# Nanobody design against a Streptomyces RICIN domain-containing protein

The target was a RICIN domain-containing protein from an unclassified Streptomyces.

Target sequence: MSGADVYAYALKNQNTNRCIDDSYGDGLHGVGCNGNAHQKFDFYHQSGDIWALRNQSTGRCIDDSYGDGLHGVGCNGNAHQQWEISYFSDGTSMFRNLSTNRCMDDSYGDGLHAVDCRYNNYQSFYFQ

Starting nanobody, numbered sequentially rather than by an antibody scheme: EVQLVESGGGLVQAGGSLRLSCVASGINISKNPMAWYRQPPGNERDWVATILGEYTFYADSVKGRFTVSRDNAKNTLYLQMNSLEPEDTATYYCWDRRNRIWGQGTLVTVSS

All structures and all effects of sequence changes described here were computed by a predictive model, not measured.

## CDR2 and the surface around target Trp51

Trial 1 changed leucine 52 to arginine and phenylalanine 57 to glutamate in the starting nanobody, the first baseline. Both original residues lay against target Trp51, and Phe57 also touched target Gly48 and Asp49. The variant ranked lower, and the model could not place it reliably. Charges may have been poor substitutes for hydrophobic packing, though neither change could be blamed individually.

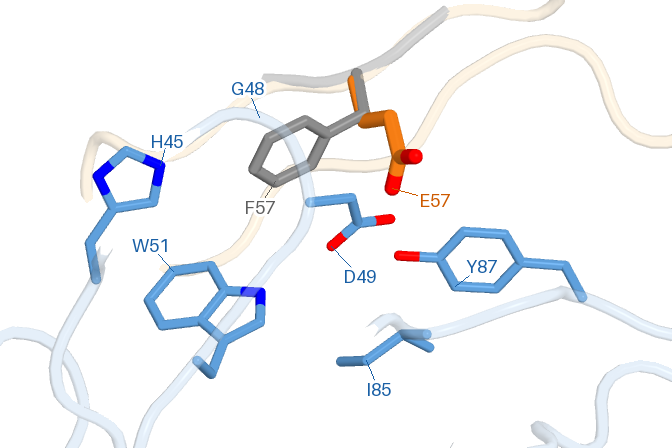
Phenylalanine 57 (gray) to glutamate (orange), overlaid on the baseline pose near target Gly48, Asp49 and Trp51 (blue). Each close-up shows one of several predicted models, with close polar atoms joined by dashes; the description keeps to bonds found in a majority of the models.

Trial 2 changed glycine 53 to asparagine, tyrosine 55 to tryptophan and phenylalanine 57 to tyrosine. Gly53 had no consistent contact, Tyr55 rested on target His45 and Trp51, and Phe57 lay beside Trp51 too. The combination was predicted to impair binding and left the binding mode uncertain. Enlarging three nearby residues may have crowded the loop.

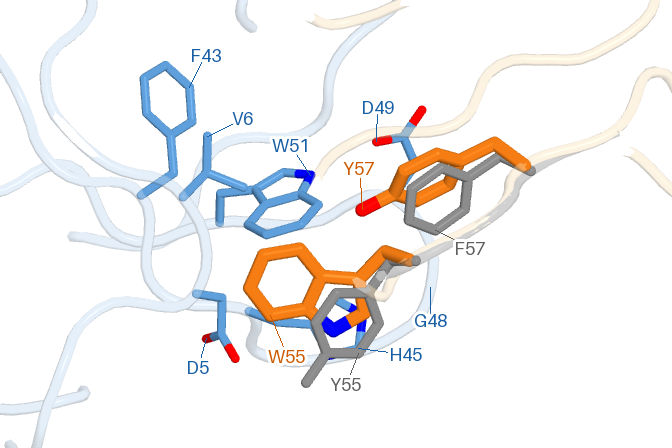
Tyrosine 55 to tryptophan and phenylalanine 57 to tyrosine, overlaid on the baseline pose near target His45, Asp49 and Trp51.

Trial 3 changed only tyrosine 55 to phenylalanine, removing the hydroxyl from the ring that met target His45 and Trp51. By the model, this variant was less likely to bind, and no dependable complex emerged. The hydroxyl seemed to matter, although the baseline showed no hydrogen bond from it to the target that would explain why.

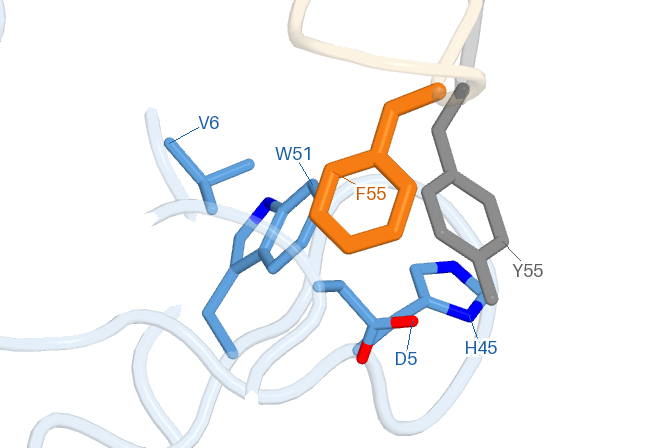
Tyrosine 55 to phenylalanine, overlaid on the baseline pose near target His45 and Trp51.

Trial 4 changed phenylalanine 57 to methionine, at the contact with target Gly48, Asp49 and Trp51. It ranked lower, with an uncertain orientation on the target. Methionine is also hydrophobic, so shape or rigidity probably mattered here as well.

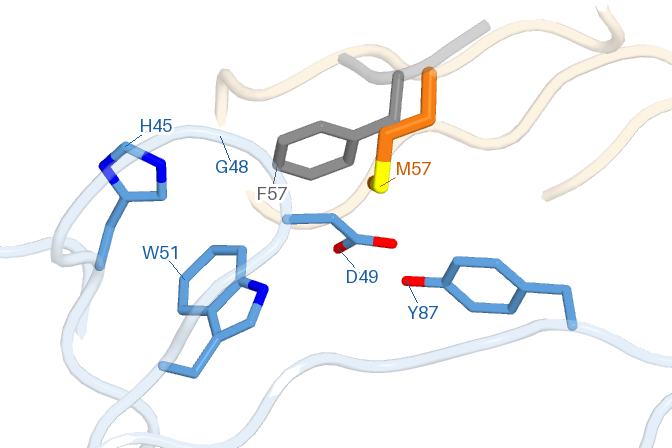
Phenylalanine 57 to methionine, with target Gly48, Asp49 and Trp51.

Trial 5 changed leucine 52 to phenylalanine. The leucine had touched only target Trp51. The ranking was essentially unchanged, and the baseline stayed. The ring kept Trp51 and also reached target Val6, Tyr9, Phe43 and Phe127, showing that broader hydrophobic contact did not necessarily improve predicted binding.

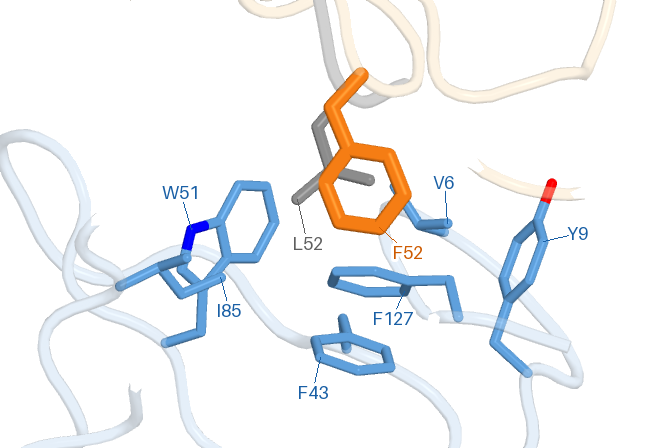
Leucine 52 to phenylalanine, with target Val6, Tyr9, Phe43, Trp51 and Phe127.

Trial 6 changed leucine 52 to isoleucine, glycine 53 to methionine and tyrosine 55 to phenylalanine. Leu52 and Tyr55 shared target Trp51, while Gly53 had no regular partner. Predicted binding suffered, and the model settled on no clear arrangement. Phe55 had already ranked lower alone, so little could be learned about its companions.

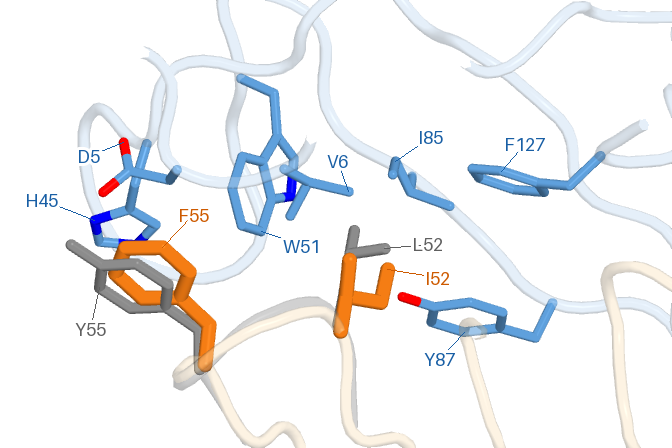
Leucine 52 to isoleucine and tyrosine 55 to phenylalanine, overlaid on the baseline pose near target His45 and Trp51.

Trial 7 changed tyrosine 55 to tryptophan by itself, again at target His45 and Trp51. The variant ranked lower and could not be positioned with confidence. Since phenylalanine had also fallen short, the site appeared to favor tyrosine's particular combination of ring and hydroxyl over aromatic character alone.

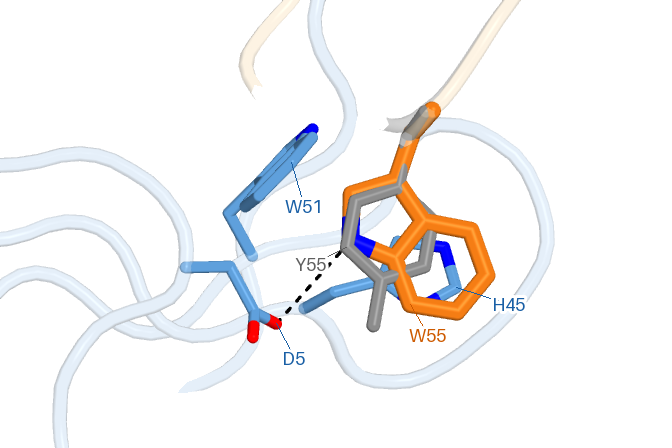
Tyrosine 55 to tryptophan, with target Asp5, His45 and Trp51.

Trial 8 changed leucine 52 to aspartate, next to target Trp51. The model judged binding less likely and gave no trustworthy structure for the complex. A carboxylate would probably have been costly to strip of water in this hydrophobic setting.

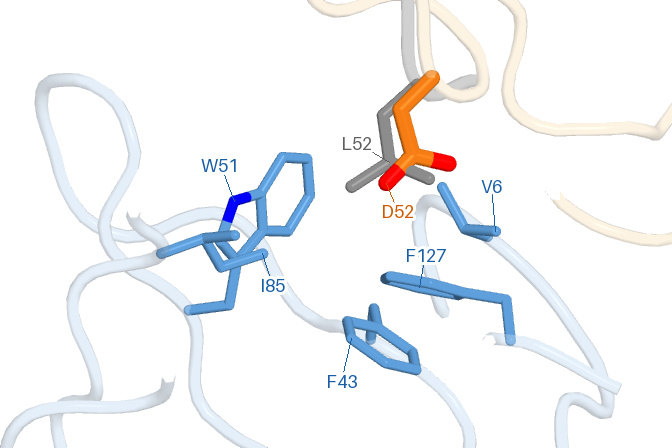
Leucine 52 to aspartate, overlaid on the baseline pose near target Val6, Phe43, Trp51 and Phe127.

## The three loops and target Tyr9, Trp51 and Phe127

Trial 9 changed proline 33 to isoleucine, phenylalanine 57 to leucine and arginine 97 to glutamine. Pro33, in CDR1, lay against target Tyr9 and Phe127, and Phe57 against Gly48, Asp49 and Trp51. Arg97, in CDR3, touched target Tyr87 and Phe127 and hydrogen-bonded to Ser93. The variant ranked higher and became the baseline.

Ile33 kept proline's partners, added target Val6 and made a backbone hydrogen bond to Tyr9, plausibly because isoleucine has the backbone NH that proline lacks. Leu57 touched target Asp49 and Tyr87, and Gln97 retained Phe127. The gain belonged to the three changes as a group.

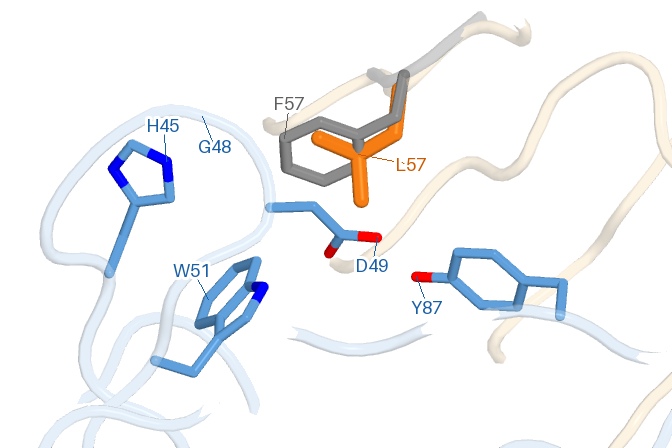
Phenylalanine 57 to leucine, with target Gly48, Asp49, Trp51 and Tyr87.

Trial 10 changed leucine 52 to tyrosine, at the contact with target Trp51. This was predicted to impair binding severely, and the placement became unreliable. Phenylalanine had been tolerated, albeit in the earlier baseline, which suggested that the added hydroxyl was too polar or too long for the site.

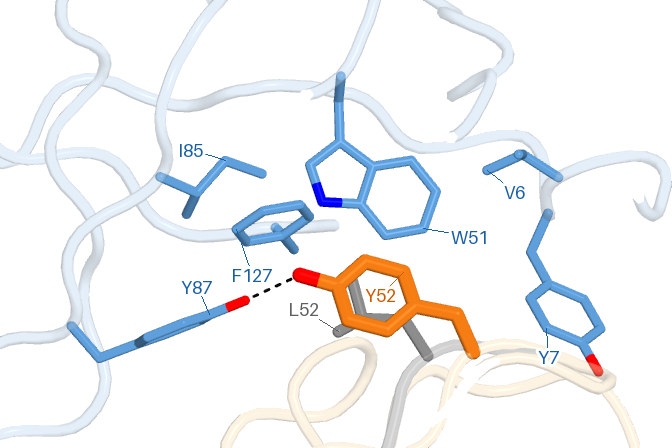
Leucine 52 to tyrosine, with target Val6, Trp51, Ile85 and Phe127.

Trial 11 changed glutamine 97 to glutamate, putting a charge on the residue that rested against target Phe127. It ranked about level with the baseline and was not kept. Glu97 only grazed target Tyr9 and Phe127. In the nanobody framework, Trp47 gained a backbone hydrogen bond to target Ser89 and contact with Gly91, while Tyr37 lost its hold on Phe88 and Ser89. These shifts may have offset one another.

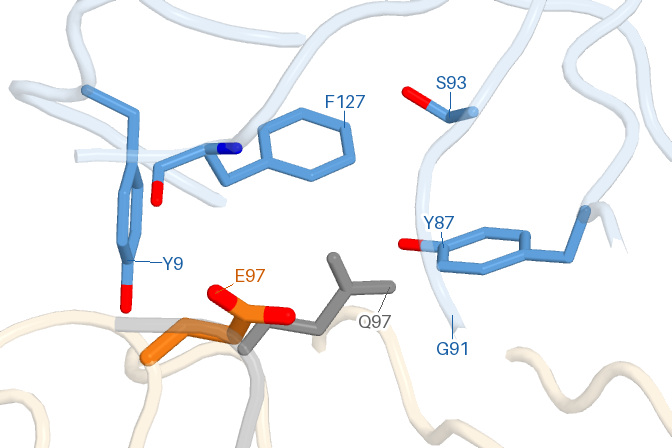
Glutamine 97 to glutamate, with target Tyr9, Gly91 and Phe127.

Trial 12 changed lysine 31 to tyrosine and glycine 53 to threonine. Lys31 only brushed target Tyr9, and Gly53 only brushed Asp5 and Val6. The variant was much less likely to bind, by the model, and had no well-defined position. Such light contacts did not explain the drop, though the loop may have needed glycine's small size or backbone freedom.

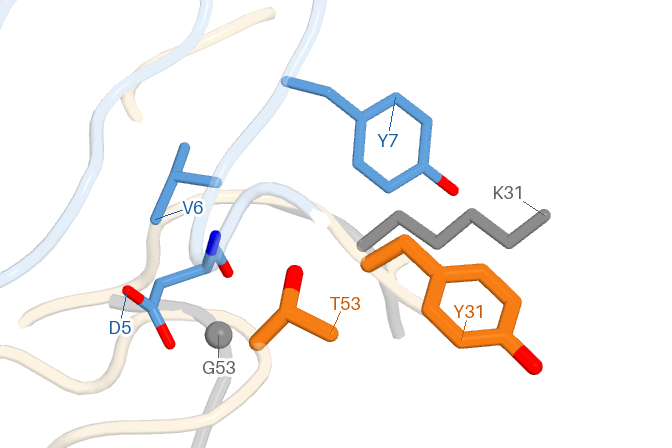
Lysine 31 to tyrosine and glycine 53 to threonine, with target Asp5, Val6 and Tyr7.

Trial 13 changed isoleucine 33 to serine, leucine 52 to isoleucine and tyrosine 55 to arginine. Ile33 covered target Val6, Tyr9 and Phe127, Leu52 met Trp51, and Tyr55 now touched Asp5 as well as His45 and Trp51. The ranking fell steeply, with no credible complex. Disturbing the packing in two loops at once was a likely cause.

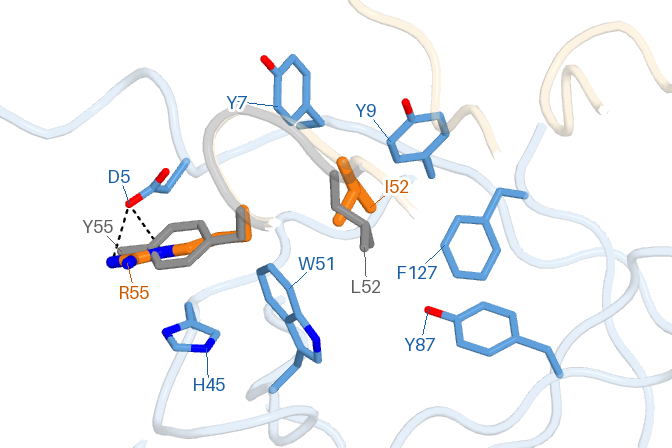
Leucine 52 to isoleucine and tyrosine 55 to arginine, with target Asp5, His45 and Trp51.

## CDR3 and the target loops at Gly91 and Asp49

Trial 14 changed tryptophan 95 to leucine. The tryptophan pressed against target Gly91 and hydrogen-bonded to its backbone. The change was predicted to improve binding greatly and entered the baseline. Leu95 hardly reached Gly91, but nanobody Gln97 now made a hydrogen bond to that backbone, while Leu57 lost target Tyr87. Removing the bulky ring may have let CDR3 sit more comfortably against the target.

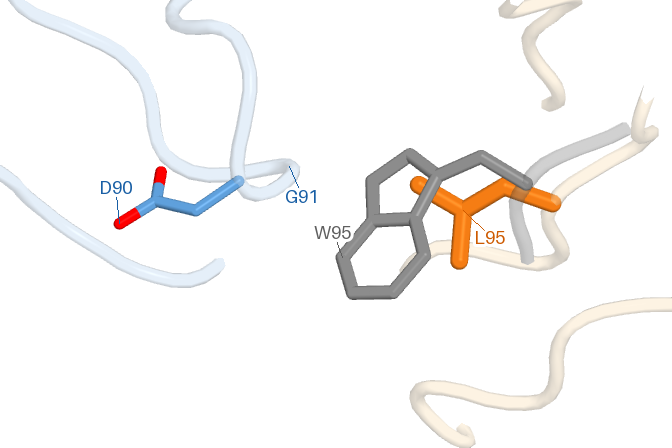
Tryptophan 95 to leucine, with target Asp90 and Gly91.

Trial 15 changed leucine 57 to proline and arginine 100 to glycine. Leu57 touched target Asp49. Arg100 lay on target Tyr126 and hydrogen-bonded to Gln128, but sat near the like charge of Lys12. The pair ranked higher, and both changes were carried forward.

Pro57 touched target Asp49 and Tyr87, while nanobody Tyr55 moved from Asp5 toward Gly48 and Asp49, hydrogen-bonding to the Asp49 backbone. Gly100 made no lasting contact, and Gln97 lost its bond to target Gly91. A better-seated CDR2, relief of charge repulsion or both could have been responsible.

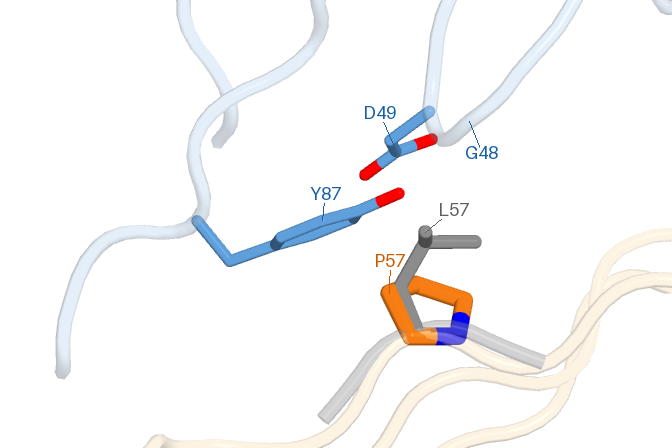
Leucine 57 to proline, with target Gly48, Asp49 and Tyr87.

Trial 16 changed asparagine 32 to glycine, tyrosine 55 to aspartate and proline 57 to lysine. Asn32 hydrogen-bonded to target Tyr9, Tyr55 spanned His45, Gly48, Asp49 and Trp51, and Pro57 met Asp49 and Tyr87. The variant ranked far lower, and its binding mode was unresolved. It probably gave up too much packing, and Asp55 may also have been repelled by target Asp49.

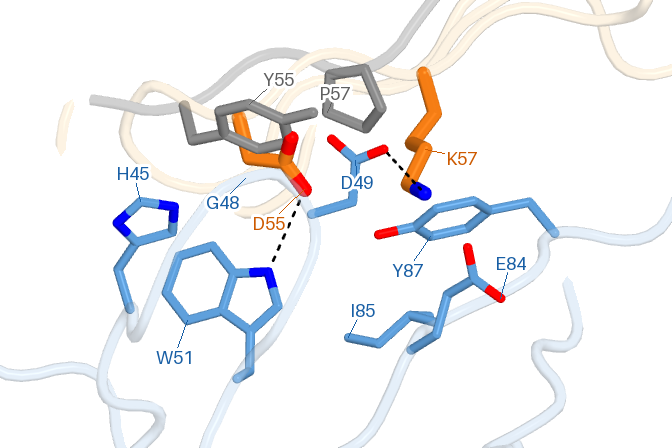
Tyrosine 55 to aspartate and proline 57 to lysine, with target His45, Asp49, Trp51 and Tyr87.

Trial 17 changed proline 57 to leucine, a reversal at the contact with target Asp49 and Tyr87. Binding became less likely, by the model. Leu57 kept only Asp49, and nanobody Tyr55 returned toward target Asp5, losing Gly48 and Asp49 along with its hydrogen bond. This isolated a benefit of proline, whose rigid ring may have helped to position Tyr55.

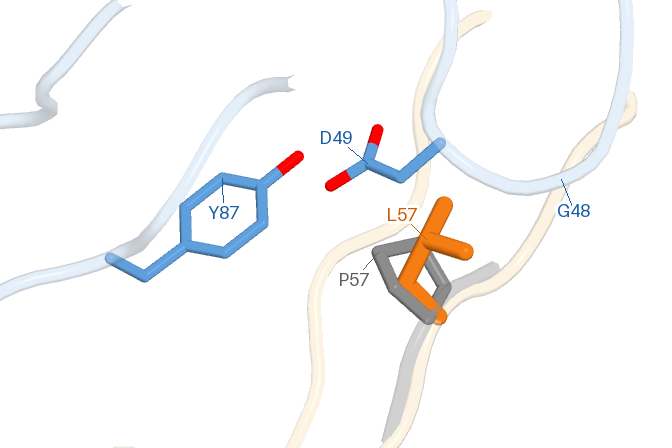
Proline 57 to leucine, with target Gly48, Asp49 and Tyr87.

Trial 18 changed asparagine 32 to threonine, tyrosine 55 to arginine and arginine 98 to valine. Asn32 bonded to target Tyr9, and Tyr55 covered His45, Gly48, Asp49 and Trp51. Arg98 touched target Tyr9 and Gln128 and hydrogen-bonded to the backbones of Tyr7, Ala8 and Gln128. The combination ranked lower.

Arg55 kept target His45 and Trp51 and formed a salt bridge with Asp5, and Gln97 gained bonds to target Gly91 and Ser93. However, Thr32 scarcely met Tyr9, Val98 retained only its Tyr9 packing, and Ile33 lost Val6 and its bond to Tyr9. The new polar contacts apparently did not make up for these losses.

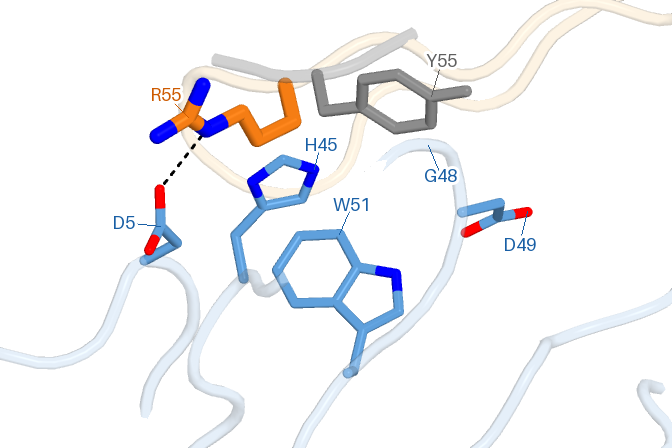
Tyrosine 55 to arginine, with target Asp5, His45, Asp49 and Trp51.

Trial 19 changed glycine 100 to tryptophan, at a position with no consistent target contact. The model predicted improved binding, and the change was kept. Trp100 lay against target Gly91 and Tyr126, and Gln97 regained its bond to the Gly91 backbone, although Arg98 lost its packing on Gln128. The ring probably helped by covering this surface without placing a positive charge near target Lys12.

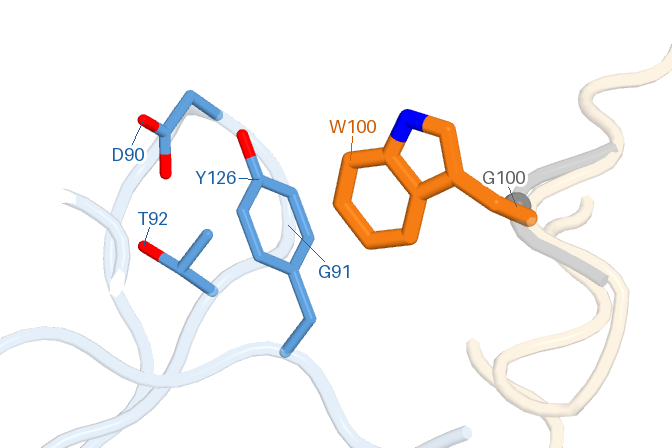
Glycine 100 to tryptophan, with target Asp90, Gly91, Thr92 and Tyr126.

## The complete interface

The design from trial 19 was the best overall, ranking far higher than the start with a confidently predicted interface. It differed from the start in carrying Ile33, Pro57, Leu95, Gln97 and Trp100.

Final sequence: EVQLVESGGGLVQAGGSLRLSCVASGINISKNIMAWYRQPPGNERDWVATILGEYTPYADSVKGRFTVSRDNAKNTLYLQMNSLEPEDTATYYCLDQRNWIWGQGTLVTVSS

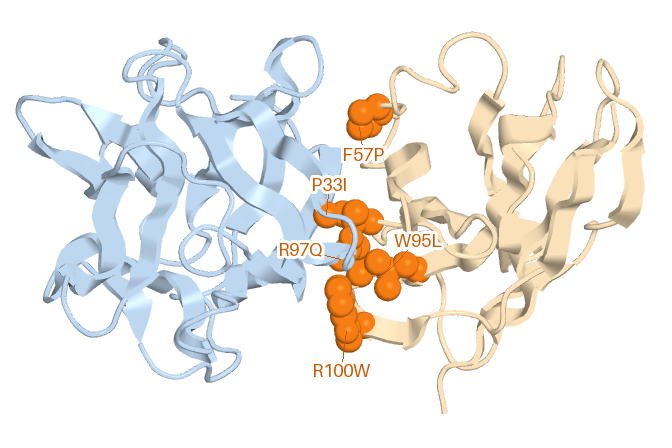
The final complex, with the target in pale blue, the nanobody in pale orange and the side chains that differ from the start as orange spheres.

Against the surface around target Trp51, the predictions favored a nonpolar residue at nanobody position 52, either leucine or phenylalanine. They also favored tyrosine at 55 for target His45, Gly48, Asp49 and Trp51, supported by proline at 57 against Asp49 and Tyr87.

On the target's Tyr9 and Phe127 patch, the preferred design used hydrophobic Ile33, with Arg98 bonding to the nearby backbone of target Tyr7 and Ala8. Neither position was varied alone. Around target Gly91, the model favored leucine over tryptophan at 95 and a large aromatic side chain over glycine at 100, where it also reached Tyr126. Gln97 bonded to the Gly91 backbone, though glutamate had ranked similarly in an earlier baseline. The unvaried nanobody residues Tyr37, Trp47, Thr50 and Trp102 lined the target from Tyr87 to Gly91.

The predictions argued against aspartate or tyrosine at 52, methionine at 57 and replacing Tyr55, even with another aromatic residue. Every variant that replaced Gly53 also ranked lower, though always alongside other changes. Overall, the model favored closely fitted nonpolar side chains and hydrogen bonds to the target's backbone, with bulk added only where there was room for it.